Reading side-chain swaps in an antibody against a cation efflux protein domain

The starting design is an antibody Fv that lies across a helix and a neighbouring strand of its target, a cation efflux protein cytoplasmic domain-containing protein from TACK group archaea. All structures and effects here are computed, and none is confirmed by experiment.

Target: MIKVLESTLASVDGVKGIHNLRIRQAGKKIFADVHLEVDRKLTVKEAHSICDEAERRLKQKLSNVDIVIHIEPEGEEQSQYV

Starting design: VH: QVQLQESGPGLVKPSETLSLTCTVSGGSSSSSNYQAGWIRQPPGKGLEWIGSIDSSGSTNYNPSLKSRVTISVDTSKNQFSLKMNSMTAADTAVYYCARDRGFRYDSGSGWALLWFQYWGQGTLVTVSS VL: QSALTQPPSVSGAPGQRVAISCTGSSANIGDGNAVHWYQQLPRTAPKLLIYGDDNRASGVPDRFSGSQSGTSASLVITGLQPEDEADYFCQSWDDSLRAIVFGTGTKVTVL

Structure prediction before any mutation:
Amino acid sequence: MIKVLESTLASVDGVKGIHNLRIRQAGKKIFADVHLEVDRKLTVKEAHSICDEAERRLKQKLSNVDIVIHIEPEGEEQSQYV
Amino acid sequence: QVQLQESGPGLVKPSETLSLTCTVSGGSSSSSNYQAGWIRQPPGKGLEWIGSIDSSGSTNYNPSLKSRVTISVDTSKNQFSLKMNSMTAADTAVYYCARDRGFRYDSGSGWALLWFQYWGQGTLVTVSS
Amino acid sequence: QSALTQPPSVSGAPGQRVAISCTGSSANIGDGNAVHWYQQLPRTAPKLLIYGDDNRASGVPDRFSGSQSGTSASLVITGLQPEDEADYFCQSWDDSLRAIVFGTGTKVTVL
Repeated sequence: MIKVLESTLASVDGVKGIHNLRIRQAGKKIFADVHLEVDRKLTVKEAHSICDEAERRLKQKLSNVDIVIHIEPEGEEQSQYV
Repeated sequence: QVQLQESGPGLVKPSETLSLTCTVSGGSSSSSNYQAGWIRQPPGKGLEWIGSIDSSGSTNYNPSLKSRVTISVDTSKNQFSLKMNSMTAADTAVYYCARDRGFRYDSGSGWALLWFQYWGQGTLVTVSS
Repeated sequence: QSALTQPPSVSGAPGQRVAISCTGSSANIGDGNAVHWYQQLPRTAPKLLIYGDDNRASGVPDRFSGSQSGTSASLVITGLQPEDEADYFCQSWDDSLRAIVFGTGTKVTVL
């Protein structure tokens, strides 16, 4: 399941990377949480469009999935605010 | 726009070491997270993956070849290289370098997701005495 | 010995539909690993055609489509054109070998 999600997210144009992918399954329901990395220079509208496409493709691959996507600029220093 | 170019000798003697270099040029991506590989094709036959390397220098090799293969990267020159020891006539093939689109995977699984978006033109290596 | 098996050849007339199978196992396609497809025109390097099972690479016509089910994958070419005459290779990851594996290759002939 993780490989399917990573492969799907890697296929989305505009996604530069991912991290903190977490998946939980409760019966037939799948819960996914992921950080998508995008170009720092995108507008909010462009970033939302990428997230919408990512969610669409994930739902095509996985029936009955709830997805939370955290969008982030690529190259951000993540350790400094965690 | 990303271009790859293989360079190295076209003729290698049996038992000697093949040394090839792939130079990556073009592209506007500032991402340092890409994966590259070497693939070979004997004349009239199919494709065989030799091995892959990421920008940190971590490698993954075809199990049937791993005892003879070393792949390395020189990020200052935008190059990666292949060395293959103990060449025989069975190693005669076109050798391609290739790389992915530049994608940062979550830890522990990037090799399983690799596809080759950019390819060099290939270089024929003949093993003959 | 290849972990992914393809028919050696398929043929069709211009405008027709052809399908190329890529048959794997539970160790590769059946373990949820994506399938990628490459076109190799005569005397040229392979070119990415389909990635992640069903995504067309940039510049690839929509008459090319990919799919995956169970332990197998399929590349379909509709509206076959003379320029589609080439060799086609699938690729996946094999978890047992811990290796990238290519299919045996299929020559498409346009009649």

Residues are numbered sequentially along each chain, without an antibody numbering scheme. The heavy-chain CDR-H3 loop spans the target's helix at E6, S7 and A10 and its strand from K16 to H19. The light chain meets the target's K3, S11, R57 and K61. Each design is compared with the incumbent, the best so far.

Heavy-chain S109 hydrogen-bonds to the target's E6. Is the S109->G design predicted to bind less well than the incumbent? Yes, less well. Glycine makes no lasting contact, and the binder repositions. Heavy-chain Y105 takes over the bond to E6, but other CDR-H3 contacts with the target's E6, L9 and L21 go, apparently a poor exchange.

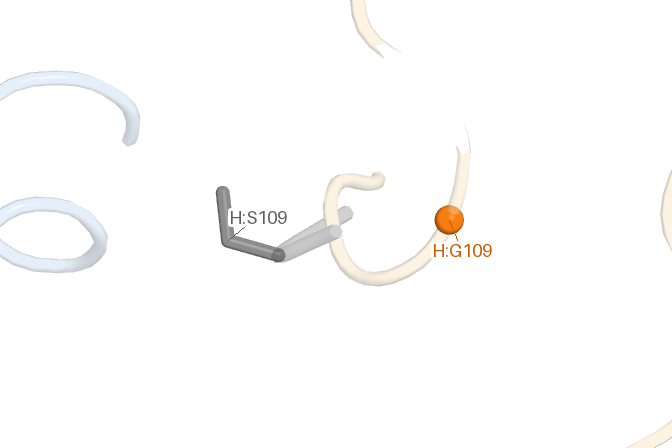
Heavy-chain S109->G, with the old side chain gray and the new residue orange; target residues, blue in these close-ups, are too distant to appear. In every panel, a dashed line is a polar contact in that particular model; only those that persist from model to model count as bonds in the text.

Light-chain G32, in CDR-L1, only grazes the target's K3 and V4. Is it true or false that G32->F binds less tightly in the model? True, it is predicted to bind less tightly. The ring merely brushes K3, and light-chain Y51 loses its hydrogen bond to the target's S11 backbone. The added bulk seems to bring no useful packing.

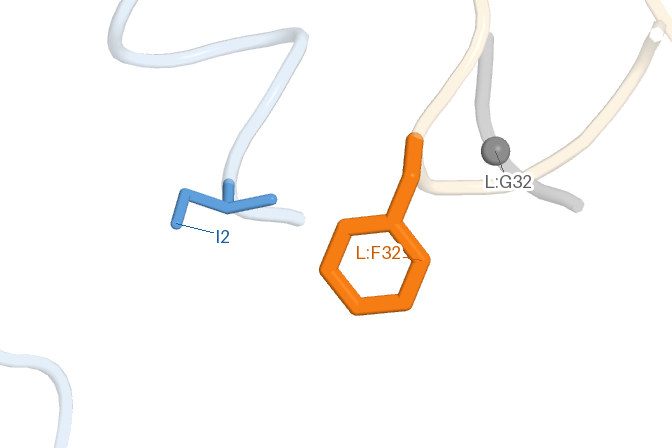
Light-chain G32->F, with the target's I2.

Light-chain N55, in CDR-L2, hydrogen-bonds to the target's R57. How does N55->E rate for predicted binding? Very harmful, most likely. No reliable complex emerges. Glutamate looks a natural partner for arginine, but another negative charge beside light-chain D53 and D54 may be unwelcome.

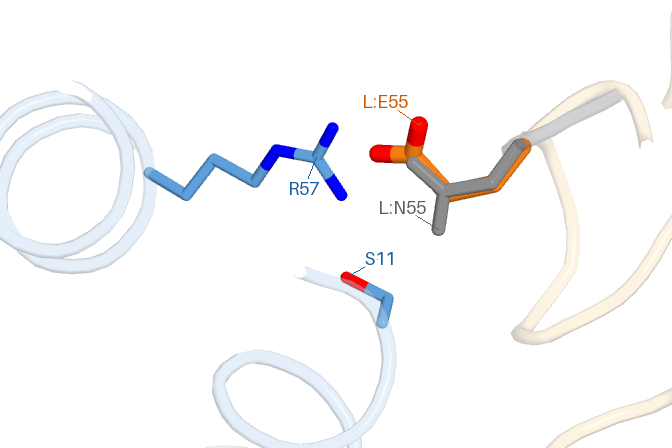
Light-chain N55->E, with the target's S11 and R57.

Heavy-chain R104 forms backbone hydrogen bonds with the target's K16 and I18 and a salt bridge with its E37. Is R104->L predicted to be better, worse or a tie? Far worse. The binder's placement becomes uncertain. Leucine could keep the backbone bonds, so the missing charge and reach are the likelier cause.

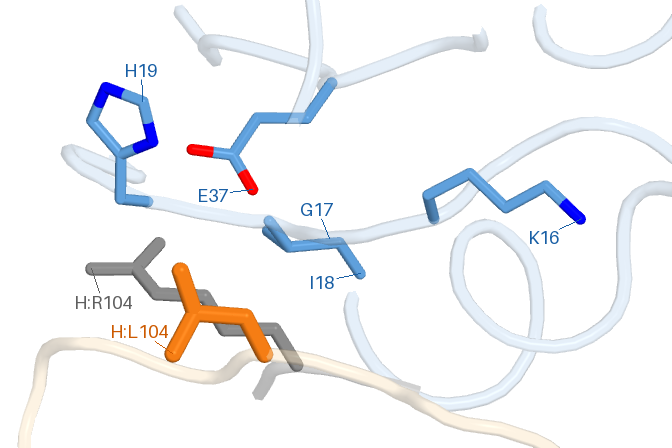
Heavy-chain R104->L, with the target's K16 to H19 and E37.

Heavy-chain F103 nestles between helix and strand, against the target's L9, A10 and V15 to I18. Does predicted binding drop with F103->W? Yes, steeply. The model cannot settle on a complex, perhaps because the double ring is too large for this niche.

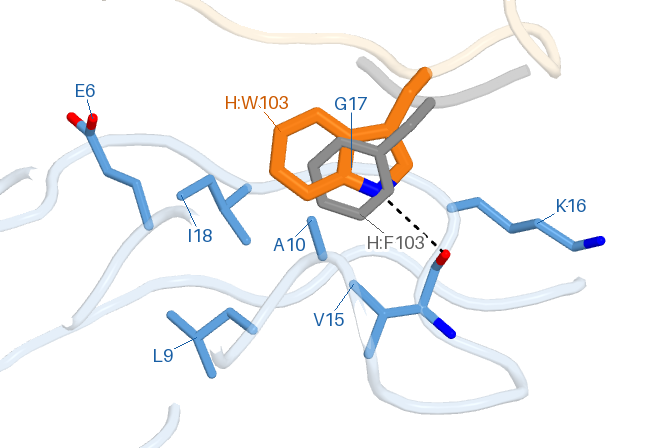
Heavy-chain F103->W, with the target's E6, L9, A10 and V15 to I18.

Heavy-chain A112 has no consistent contact with the target. How would A112->Y change modelled engagement? It strengthens engagement, and this design becomes the incumbent. Tyrosine rests against the target's K3 and E6 and hydrogen-bonds to E6. Reaching the helix probably outweighs the loss of two contacts, heavy-chain F103 with the target's L9 and heavy-chain D106 with its L21.

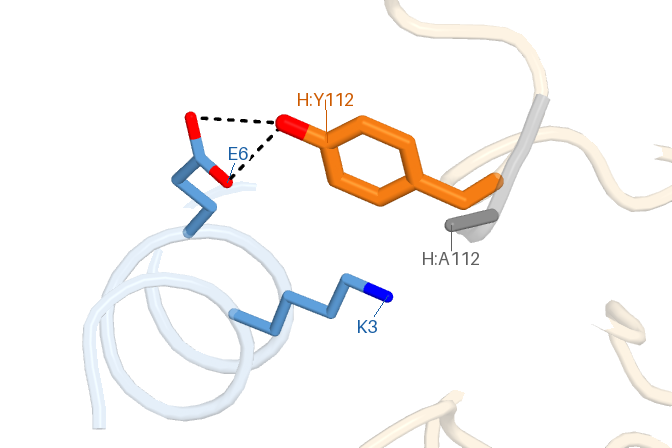
Heavy-chain A112->Y, with the target's K3 and E6.

Heavy-chain F103 still sits against the target's A10 and V15 to I18. Is F103->Y expected to bind less well than the incumbent? Yes, much less well. No dependable arrangement is found. Tyrosine adds only a hydroxyl, which suggests a snug site with little room for a polar tip.

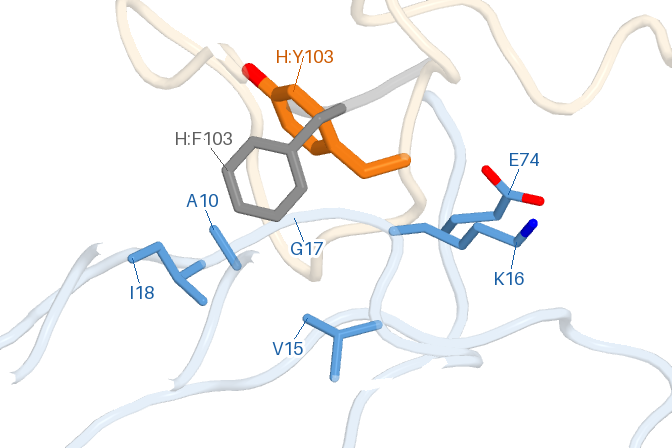
Heavy-chain F103->Y, overlaid on the earlier pose, with the target's A10, V15 to I18 and E74.

Heavy-chain D106 touches the target's H19 and hydrogen-bonds to the backbone of its I18 and N20. Is it true or false that D106->Y binds less tightly in the model? False; predicted binding is roughly equal, and the incumbent stays. Tyrosine keeps the I18 bond, lies against I18, H19 and E37, and trades the N20 bond for one to E37. Gains and losses appear to cancel.

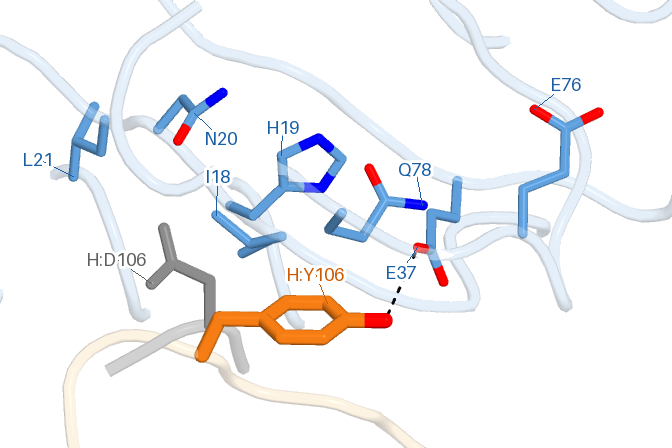
Heavy-chain D106->Y, with the target's I18 to L21, E37, E76 and Q78.

Heavy-chain R101 hydrogen-bonds to the target's backbone at A10, V12 and V15. How does R101->F rate for predicted binding? Severely harmful, most likely. The model offers no trustworthy complex. Arginine can donate to several carbonyls where a helix ends, and a phenyl ring cannot, which probably explains the loss.

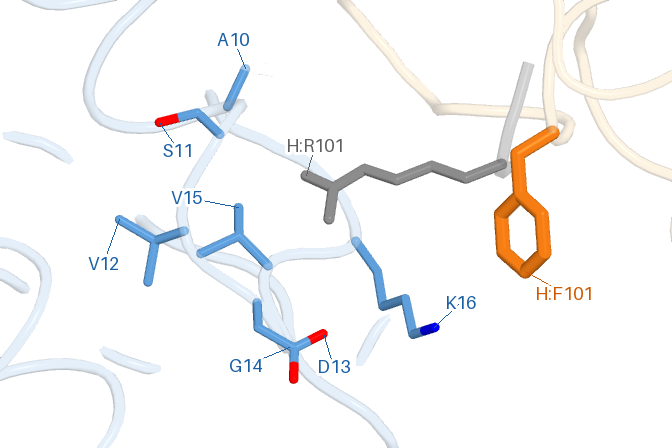
Heavy-chain R101->F, with the target's A10 to K16.

Heavy-chain W115 leans on the target's A10. Is W115->L predicted to be better, worse or a tie? Worse by a wide margin. The docking becomes unreliable. So modest a contact hardly explains this; tryptophan may also support the CDR-H3 loop's shape.

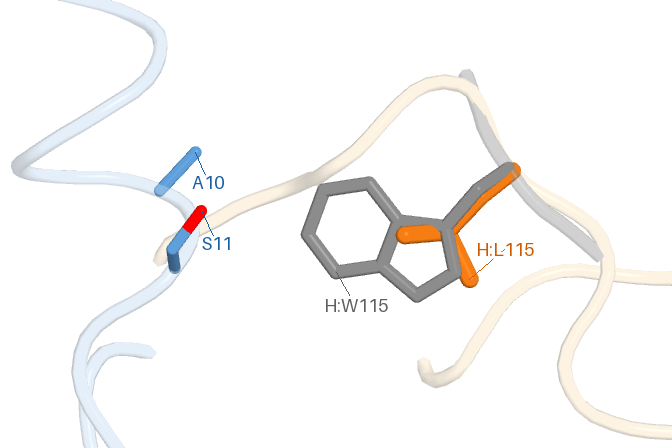
Heavy-chain W115->L, overlaid on the earlier pose, with the target's A10 and S11.

Heavy-chain Y112 covers the target's K3 and E6 and hydrogen-bonds to E6. Does predicted binding drop with Y112->L? Yes, sharply. Leucine still touches E6 but loses K3 and the hydrogen bond. With alanine also inferior, the position seems to reward tyrosine's reach and polar tip over plain hydrophobic bulk.

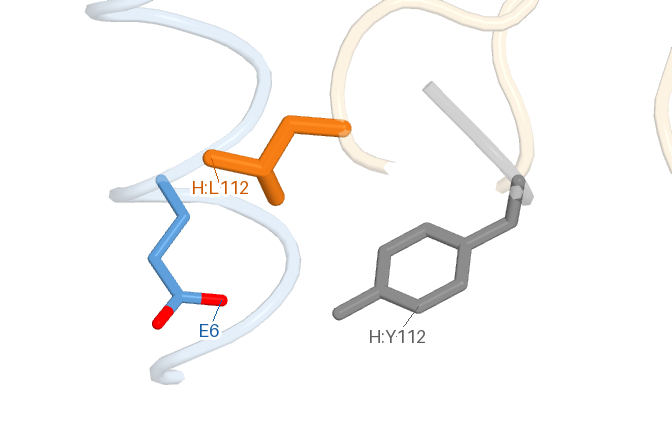
Heavy-chain Y112->L, with the target's E6.

Light-chain G32 still only skims the target's K3 and V4. How would G32->Y change modelled engagement? It strengthens engagement, and the swap joins heavy-chain Y112 in the incumbent. The ring lies against K3 and V4, and its backbone hydrogen-bonds to the target's S7. The binder shifts: light-chain D54 gains a salt bridge to the target's R57, while light-chain D31 and N33 release the target's K3 and heavy-chain W115 leaves its A10. Better helix coverage may be the reason. Phenylalanine was tried here without heavy-chain Y112, so the hydroxyl alone cannot be credited.

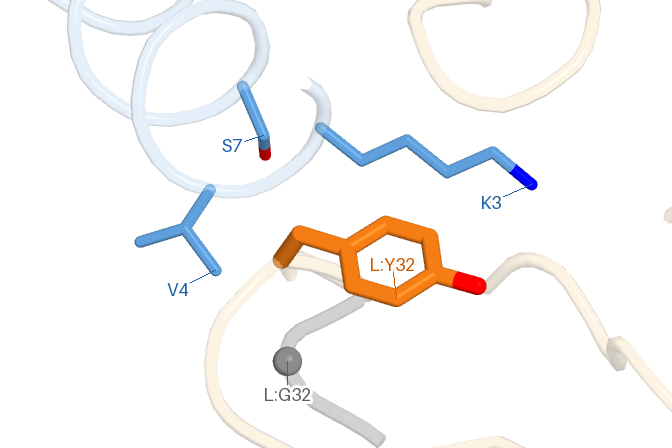
Light-chain G32->Y, with the target's K3, V4 and S7.

Heavy-chain D106 now touches the target's H19 and bonds to its N20 backbone. In this setting, is D106->Y predicted to bind less well than the incumbent? Yes, far less well. Tyrosine spreads over the target's I2 and I18 to L21 and hydrogen-bonds to E6 and L21, so the contacts do not explain the fall. The same swap tied earlier, and its effect seems to depend on how the binder sits.

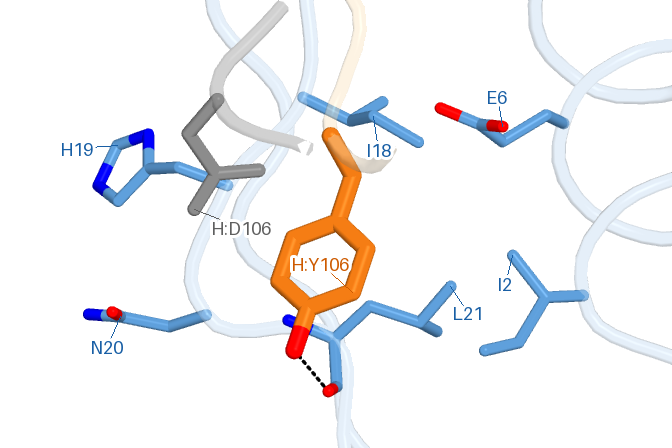
Heavy-chain D106->Y, with the target's I2, E6 and I18 to L21.

Heavy-chain S31, in CDR-H1, has no regular partner on the target. Is it true or false that S31->H binds less tightly in the model? False; computed binding is about equal, and the incumbent remains. Histidine finds no partner either, as expected for a position outside the interface.

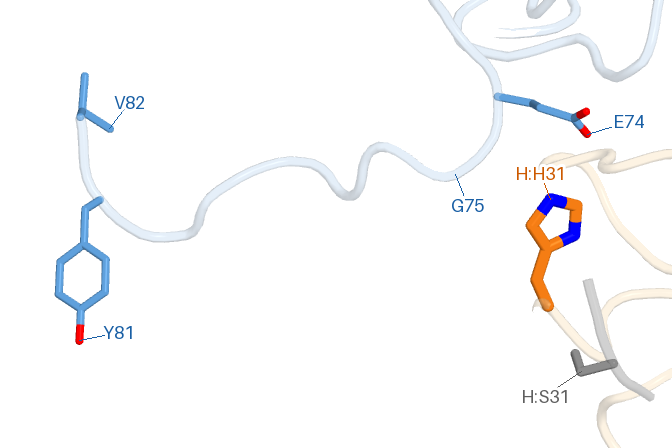
Heavy-chain S31->H, with the target's E74, G75, Y81 and V82.

Heavy-chain F103 now rests on the target's A10 and K16 to I18. How does F103->S rate for predicted binding? Harmful, most likely. Serine only grazes V15 and K16. Heavy-chain Y105 leaves the target's E6 for its A10 and I18, perhaps partly filling the gap. With larger and smaller replacements both losing, phenylalanine appears to fit this niche closely.

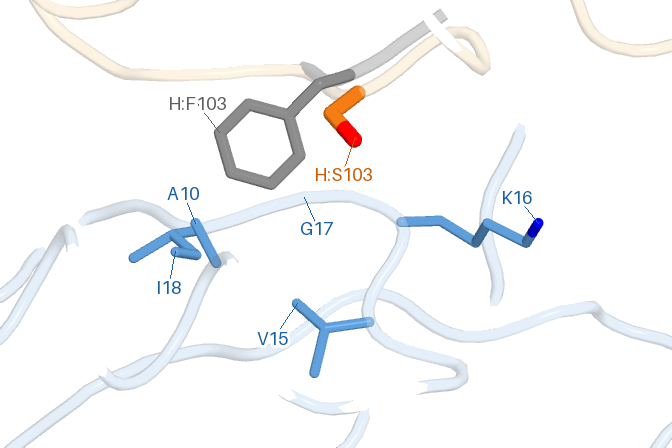
Heavy-chain F103->S, with the target's A10 and V15 to I18.

Light-chain N55 hydrogen-bonds to the target's R57 and S11 backbone. Is N55->F predicted to be better, worse or a tie? Better, and it becomes the incumbent. The ring settles against S11, V12 and R57. As the binder adjusts, light-chain D31 regains its salt bridge to the target's K3, though heavy-chain Y105 leaves its E6. Given glutamate's result, this patch seems to prefer a flat, uncharged face, which can lie against both valine and arginine.

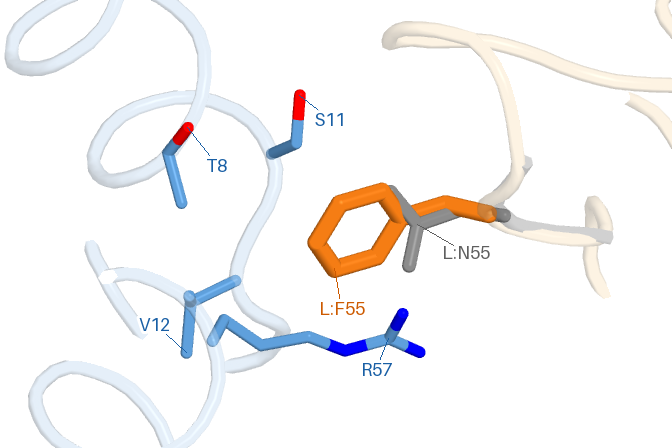
Light-chain N55->F, with the target's T8, S11, V12 and R57.

This design is the best overall, carrying heavy-chain A112->Y + light-chain G32->Y + light-chain N55->F. It is predicted to bind far better than the start, with a confidently modelled interface.

Final design: VH: QVQLQESGPGLVKPSETLSLTCTVSGGSSSSSNYQAGWIRQPPGKGLEWIGSIDSSGSTNYNPSLKSRVTISVDTSKNQFSLKMNSMTAADTAVYYCARDRGFRYDSGSGWYLLWFQYWGQGTLVTVSS VL: QSALTQPPSVSGAPGQRVAISCTGSSANIGDYNAVHWYQQLPRTAPKLLIYGDDFRASGVPDRFSGSQSGTSASLVITGLQPEDEADYFCQSWDDSLRAIVFGTGTKVTVL

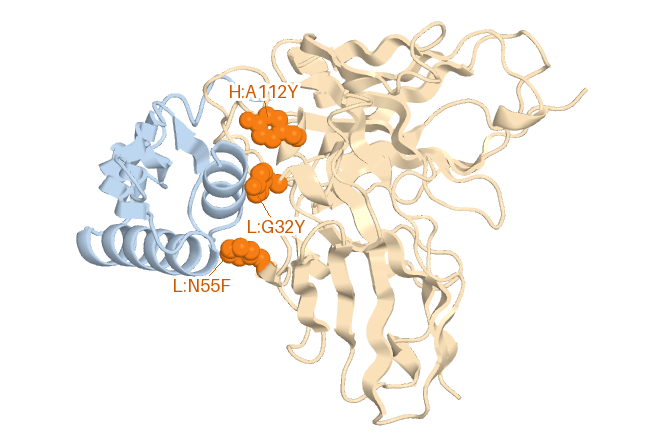
The final complex, target pale blue and binder pale orange, with side chains that differ from the start as orange spheres.

For this target, the predictions favor keeping the CDR-H3 core: heavy-chain R101 donating hydrogen bonds to the backbone at the helix end, F103 filling the niche between helix and strand, R104 pairing with the strand and the target's E37, and W115 beside its A10. Heavy-chain S109 and D106 are also safer left alone.

Around that core, they favor aromatic rings along the helix: heavy-chain Y112 at the target's K3 and E6, light-chain Y32 at its V4, and light-chain F55 at its S11, V12 and R57. Light-chain aspartates 31, 53, 54 and 95 complement the target's K3, R57 and K61 in the model, though none was varied. The predictions argue against resizing heavy-chain F103, making either arginine hydrophobic, putting leucine at heavy-chain 112 or 115, and adding negative charge at light-chain 55. They also caution that a side chain with more contacts is not always predicted to bind more tightly.